# Designing a minibinder against holo-[acyl-carrier-protein] synthase

The binder covers a mixed surface on holo-[acyl-carrier-protein] synthase from Facklamia: several helices, the edge of a strand and an arginine-bearing loop, with hydrophobic and charged side chains close together. The structures and binding effects described here all come from computation, and none has been measured.

Target sequence: MEIGIDIVEIDRIAKALDRHKAFPNKILSDQELRVFDKYPFQRQLIYLAGRFSAKEAYAKAIGKGIGRLRFTDLTILNDPMGRPKLVEGPIVEAVKISISHSHAYATAMVVIDCEQEIIDQAYLKFINQS

Starting 73-residue binder: MSFFERLKKRPKGEEIMEILEVMGGLLIKGKKLEDASEEEKLELFIRVAHNFGMEEVEKELEEELEKVKKENQ

The binder's second helix lies across target Arg12, Ile13, Ala16, His20, Phe23 and Phe52, while its third and fourth helices face the target loop from Ile66 to Arg70. Each mutant is compared with the baseline, the best design up to that point.

## The Ile66 edge and the Phe52 patch

We begin with E43K, which reverses the charge of a third-helix glutamate that only grazes target Ile66. The modelled interface is essentially unchanged, and the starting design remains the baseline. Lys43 finds no lasting partner, suggesting that the sign of this charge matters little at this stage.

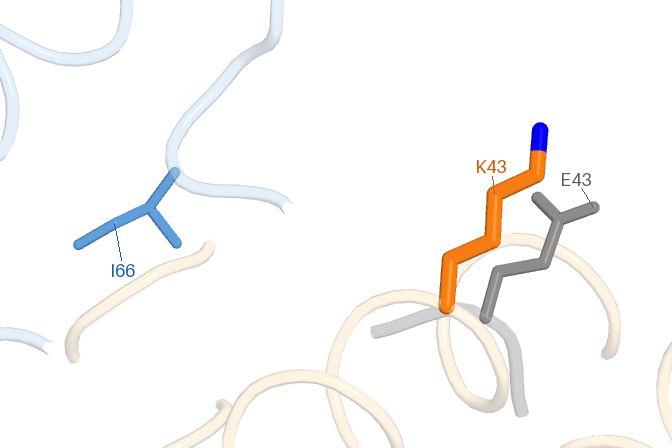
E43K near target Ile66, with the old side chain in gray, the new one in orange and target residues in blue. Here and below, any dashes link polar atoms that lie close in one sampled model; a bond that most other predictions lack is treated as absent in the text.

L27K replaces a second-helix leucine that rests against target Phe52. The modelled interface deteriorates, and the binder can no longer be placed reliably. A charged group is probably costly to bury beside this aromatic ring, so Leu27 stays.

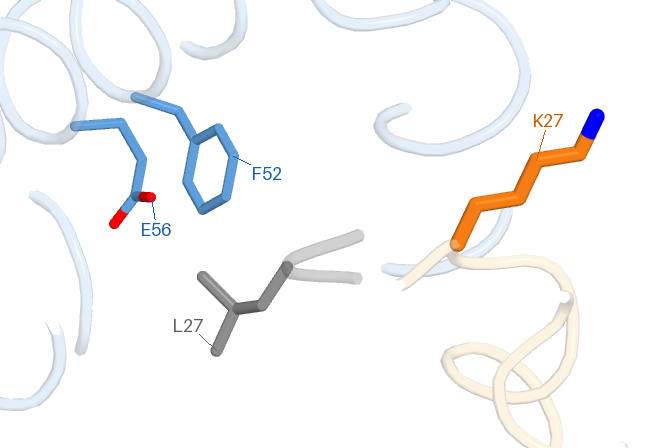
L27K, overlaid on the baseline pose, with target Phe52 and Glu56.

## The arginine loop and the hydrophobic patch

Binder His50, on the third helix, lies against target Arg68 and hydrogen-bonds to it and to Arg70. With H50F, the modelled interface improves, and this mutant becomes the baseline. Phe50 gives up the hydrogen bonds and leans on both arginines. Arginine offers a long aliphatic stem and a flat charged tip, either of which can suit an aromatic ring, and that fit may outweigh the lost bonds.

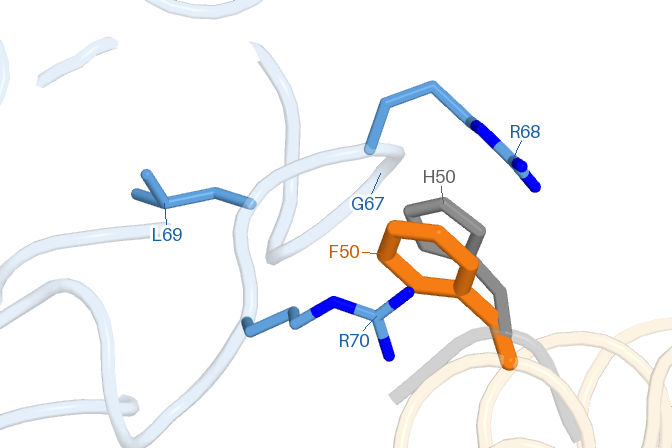
H50F beside target Gly67, Arg68, Leu69 and Arg70.

F50M exchanges that ring for a flexible chain, while E58Q neutralizes a fourth-helix glutamate that forms a salt bridge with target Arg68. Together they make the modelled interface deteriorate, and the pair is dropped. The binder's position becomes uncertain; either swap could loosen its hold on the loop.

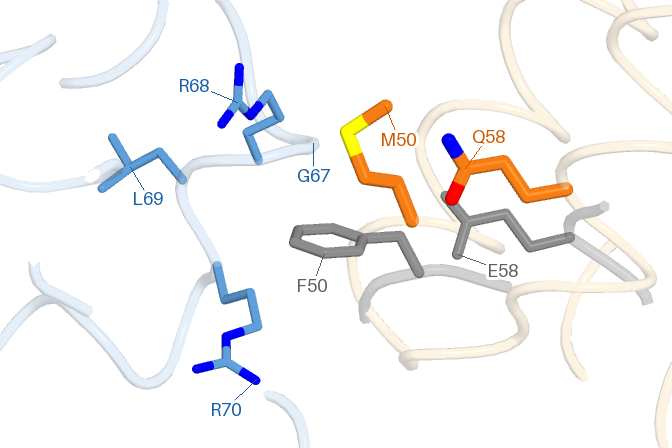
F50M and E58Q with target residues Gly67 to Arg70.

Next come L26H and F52V. Binder Leu26 nestles among target Arg12, Ile13, Phe23 and Phe52, and the binder's own Phe52 touches target Lys26. The modelled interface deteriorates sharply, with no dependable binding arrangement, and the baseline stands. Histidine may be too polar for the pocket and valine too short to replace the ring, but their effects cannot be separated.

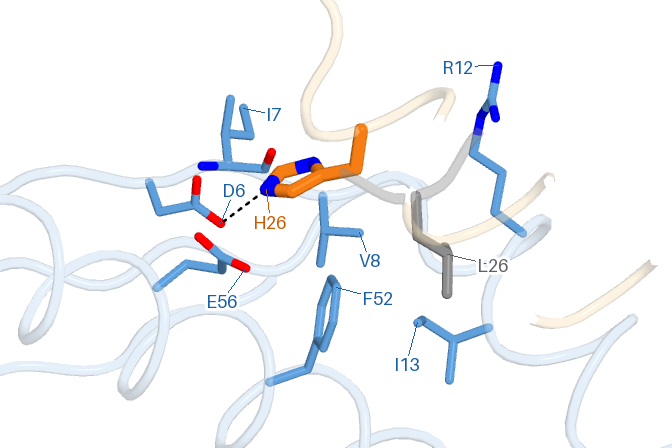
L26H among target Asp6, Ile7, Val8, Arg12, Ile13, Phe52 and Glu56.

F50D puts a negative charge where the binder's phenylalanine meets target Arg68 and Arg70. The modelled interface deteriorates, so Phe50 is kept. Asp50 touches target Gly67 and Arg68 and hydrogen-bonds to the Arg68 backbone, but forms no salt bridge. Elsewhere, binder Glu58 loses Arg68, Asn51 loses its hydrogen bond to target Phe71, and Glu21 takes over from Glu18 at target Arg19. Opposite charge alone appears a poor substitute for the ring's surface.

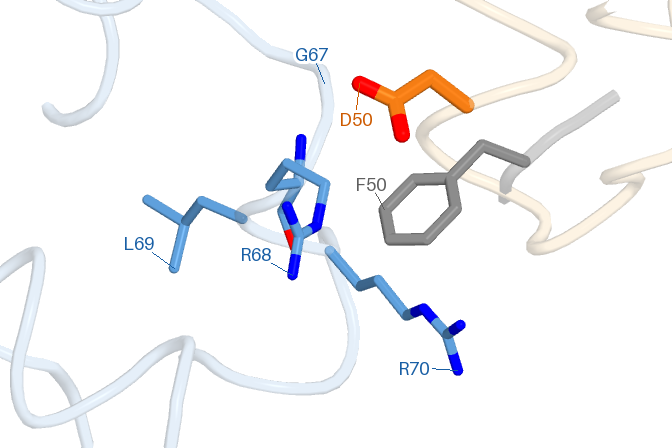
F50D against target residues Gly67 to Arg70.

A longer acid takes the ring's place between the same arginines in F50E, paired with E14K at a second-helix position that has no regular target contact. The result is a large deterioration of the modelled interface, and neither swap is kept. No trustworthy placement emerges. Given the aspartate result, position 50 is the likelier cause, though Lys14 may contribute.

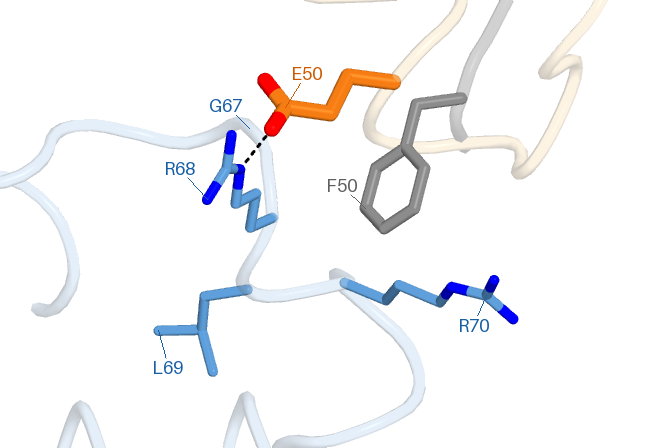
F50E alongside target residues Gly67 to Arg70.

F50R offers the arginines a positive neighbour instead of the ring, and E62D shortens a fourth-helix glutamate that just brushes target Arg68. Here the modelled interface deteriorates, leaving the baseline as it is. The docking is unresolved, so repulsion between arginines is only a plausible explanation.

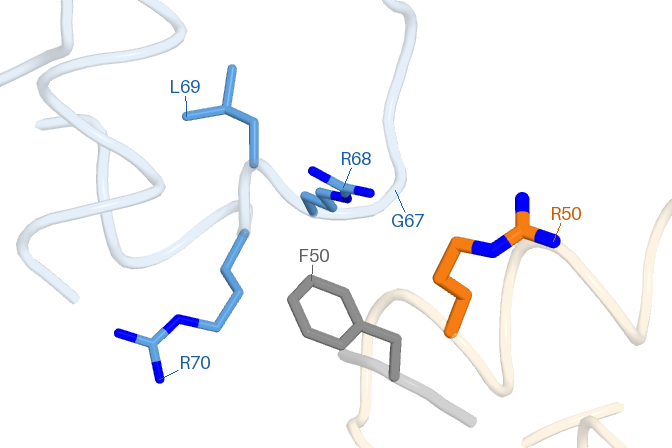
F50R next to target residues Gly67 to Arg70.

L26V shortens the binder's pocket leucine, and L27N makes its neighbour on target Phe52 polar. The modelled interface deteriorates severely and both leucines stay. The binder has no well-defined position, perhaps because the two swaps strip hydrophobic surface from the same patch.

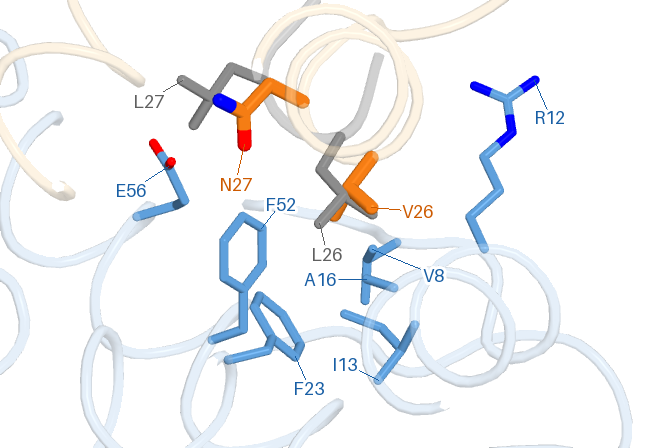
L26V and L27N with target Val8, Arg12, Ile13, Ala16, Phe23, Phe52 and Glu56.

## The pocket and the Ile66 flank

L26M changes the leucine held by target Arg12, Ile13, Phe23 and Phe52, while L65W enlarges a fourth-helix residue that makes no consistent target contact. The modelled interface improves, and both swaps enter the baseline. Met26 keeps the old partners and also reaches target Val8, as a longer, flexible hydrophobic chain can. Trp65 settles against target Ile66. Binder Glu43 now meets Ile66 as Arg47 leaves it, and Glu62 gains a salt bridge to target Arg68. This mutant alone cannot apportion the credit.

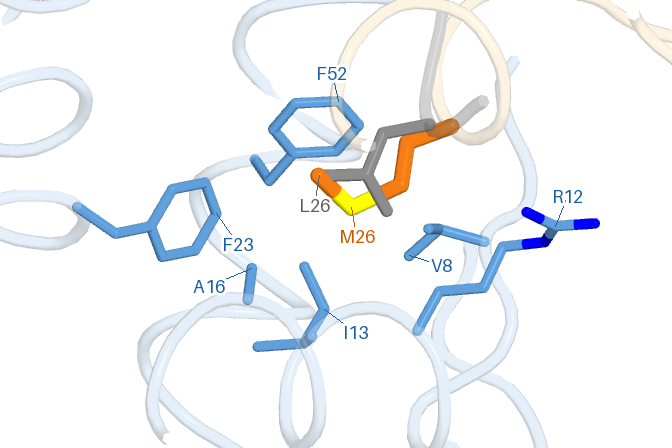
L26M among target Val8, Arg12, Ile13, Ala16, Phe23 and Phe52.

On the third helix, E43L alters the glutamate now touching target Ile66, and R47K alters the arginine paired with target Glu56. A steep deterioration of the modelled interface follows, and the pair is discarded. Leu43 has no stable contact, and Lys47 lies against Ile66 without the salt bridge; a new backbone hydrogen bond from binder Gly25 to target Arg12 does not compensate. Arginine's reach may matter here, although both swaps lose a contact.

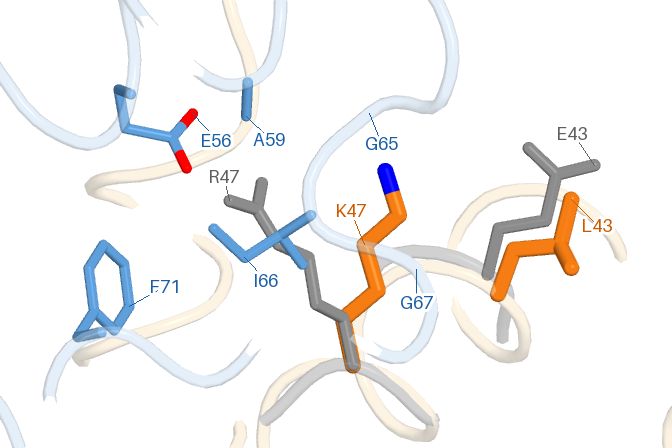
R47K and E43L with target Glu56, Ala59, Gly65, Ile66, Gly67 and Phe71.

E18H replaces a binder glutamate that pairs with target Arg19 and touches His20, while M26D puts an acid in place of the pocket methionine. The modelled interface deteriorates greatly, so the baseline holds. No convincing complex is predicted. Burying a charge among hydrophobic residues is probably expensive, and losing the Arg19 pairing could add to the cost.

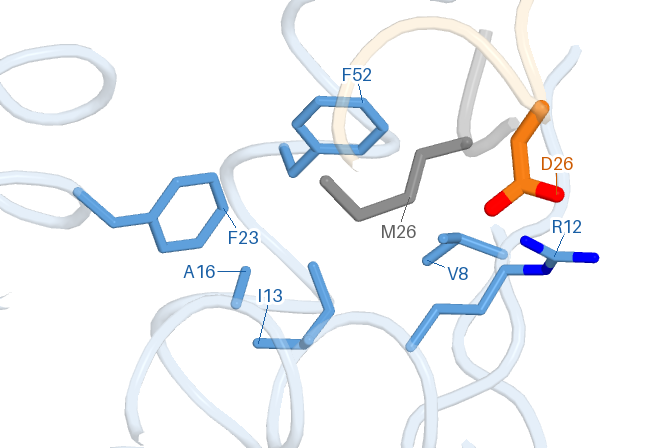
M26D, overlaid on the baseline pose, with target Val8, Arg12, Ile13, Ala16, Phe23 and Phe52.

W65V, made alone, shrinks the binder tryptophan that covers target Ile66. The modelled interface deteriorates markedly, and Trp65 is retained. Val65 makes no sustained contact, and the binder's Glu43 and Glu62 lose Ile66 and Arg68 respectively, although its Phe52 gains a backbone hydrogen bond to target Lys26. The large ring evidently matters in this design, perhaps by steadying its neighbours too.

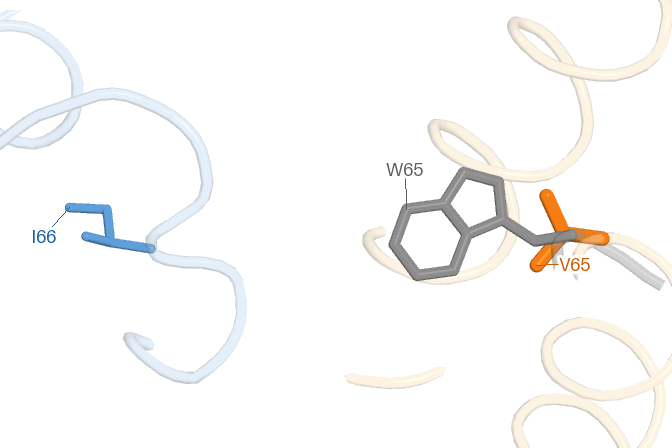
W65V near target Ile66.

M26Y brings an aromatic side chain to the pocket where methionine touches target Val8, Arg12, Ile13, Phe23 and Phe52. The modelled interface suffers a major deterioration, and Met26 stays. With no credible placement to inspect, we can only infer that tyrosine is too bulky and rigid, or that its hydroxyl lacks a partner.

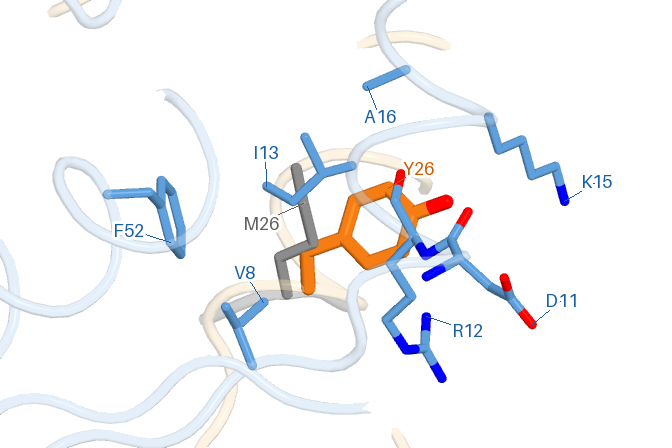
M26Y, overlaid on the baseline pose, with target Val8, Asp11, Arg12, Ile13, Lys15, Ala16 and Phe52.

E43W places a large ring where the binder's glutamate meets target Ile66. The modelled interface deteriorates, and the swap is set aside. Trp43 still touches Ile66, and binder Arg47 regains its contact there, so the contacts do not explain the decline.

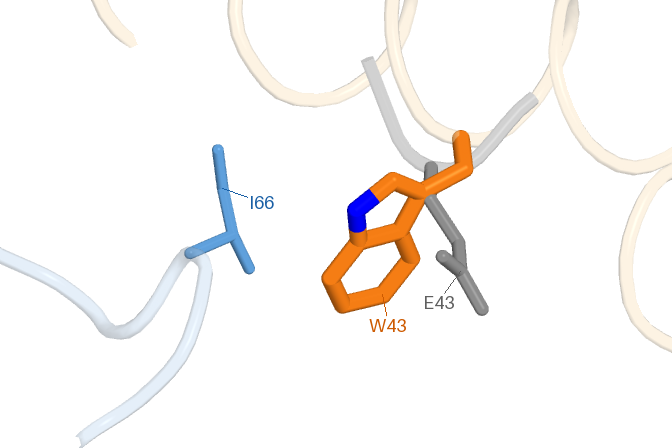
E43W beside target Ile66.

F50M returns, again replacing the ring against target Arg68 and Arg70, this time with E62K, which reverses a charge paired with Arg68. The modelled interface deteriorates heavily and the baseline is unchanged. Met50 touches target Gly67 and Arg68 but not Arg70, and Lys62 has no steady partner. New contacts from binder Gly25 to target Arg12 and from Asn51 to Arg70 do not make up the difference. Both methionine mutants also remove an acid near Arg68, so methionine cannot be blamed alone.

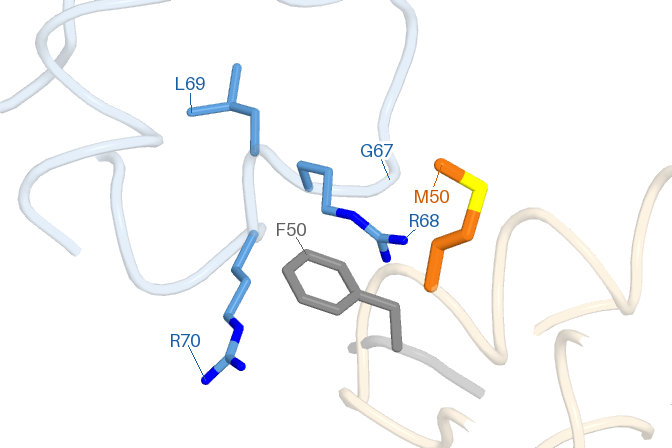
F50M with target residues Gly67 to Arg70.

## The second helix and the loop beyond it

L27F enlarges the binder leucine that, in this baseline, touches target Phe52 and Glu56. The modelled interface deteriorates, so leucine is kept. Phe27 holds both contacts and adds target Phe71, while binder Met23 gains target Ala16 and His20, and Gly25 bonds to Arg12. These gains leave the outcome unexplained, a reminder that more contact need not mean a better fit.

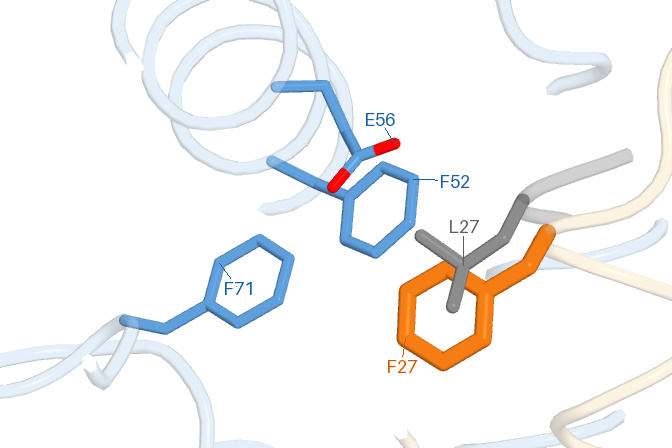
L27F with target Phe52, Glu56 and Phe71.

V22I and M23W enlarge adjacent binder residues, a valine resting on target Ala16 and a methionine on target Phe23. The modelled interface improves greatly, making this the new baseline. Ile22 spreads across target Lys15, Ala16, Arg19 and Phe23, and Trp23 reaches Phe23, Lys26, Ile27, Phe52 and Phe71. Binder Glu15 and Glu18 gain interactions with target His20 and Gly25 bonds to Arg12, while Asn51 loses its packing against Phe71. The pair probably fills hydrophobic space that was left open, though neither swap is tested alone.

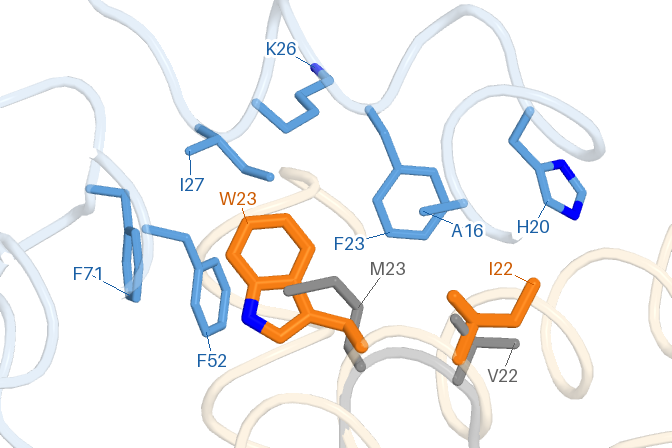
M23W and V22I with target Ala16, His20, Phe23, Lys26, Ile27, Phe52 and Phe71.

K29I replaces a binder loop lysine that forms a salt bridge with target Asp6 and a hydrogen bond to the Ile7 backbone; E43D shortens the glutamate against target Ile66. The modelled interface deteriorates drastically, and both are rejected. The binder's placement is again in doubt. Isoleucine can make neither of the lysine's polar bonds, a likely cause, but Asp43 may share responsibility.

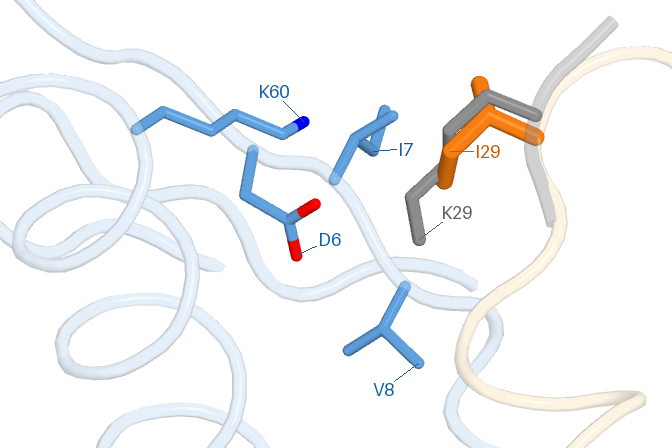
K29I near target Asp6, Ile7, Val8 and Lys60.

## The whole interface

The best design carries V22I, M23W, L26M, H50F and L65W. Its interface is predicted with confidence and is a large modelled improvement on the start.

Final binder sequence: MSFFERLKKRPKGEEIMEILEIWGGMLIKGKKLEDASEEEKLELFIRVAFNFGMEEVEKELEEEWEKVKKENQ

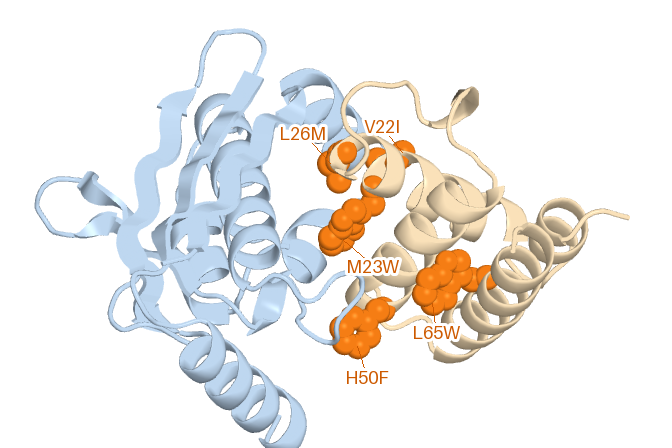
The final complex, with the target in pale blue, the binder in pale orange and side chains that differ from the start as orange spheres.

The predictions favor a hydrophobic second helix matched closely to the surface around target Phe23 and Phe52. Binder Ile22 and Trp23 supply bulk, position 26 takes a nonpolar chain such as methionine or leucine, and position 27 suits leucine. Tyrosine at 26 and lysine or phenylalanine at 27 are disfavored, as are the combinations that make 26 polar or smaller.

At the target's loop, the predictions favor aromatic rings: binder Phe50 against Arg68 and Arg70, and Trp65 against Ile66. Avoid charge at 50, a small residue at 65 and tryptophan at 43. Around these contacts, they favor keeping the salt bridges from binder Glu18, Lys29, Arg47 and Glu58 to target Arg19, Asp6, Glu56 and Arg68 respectively, although each is tested only alongside another swap.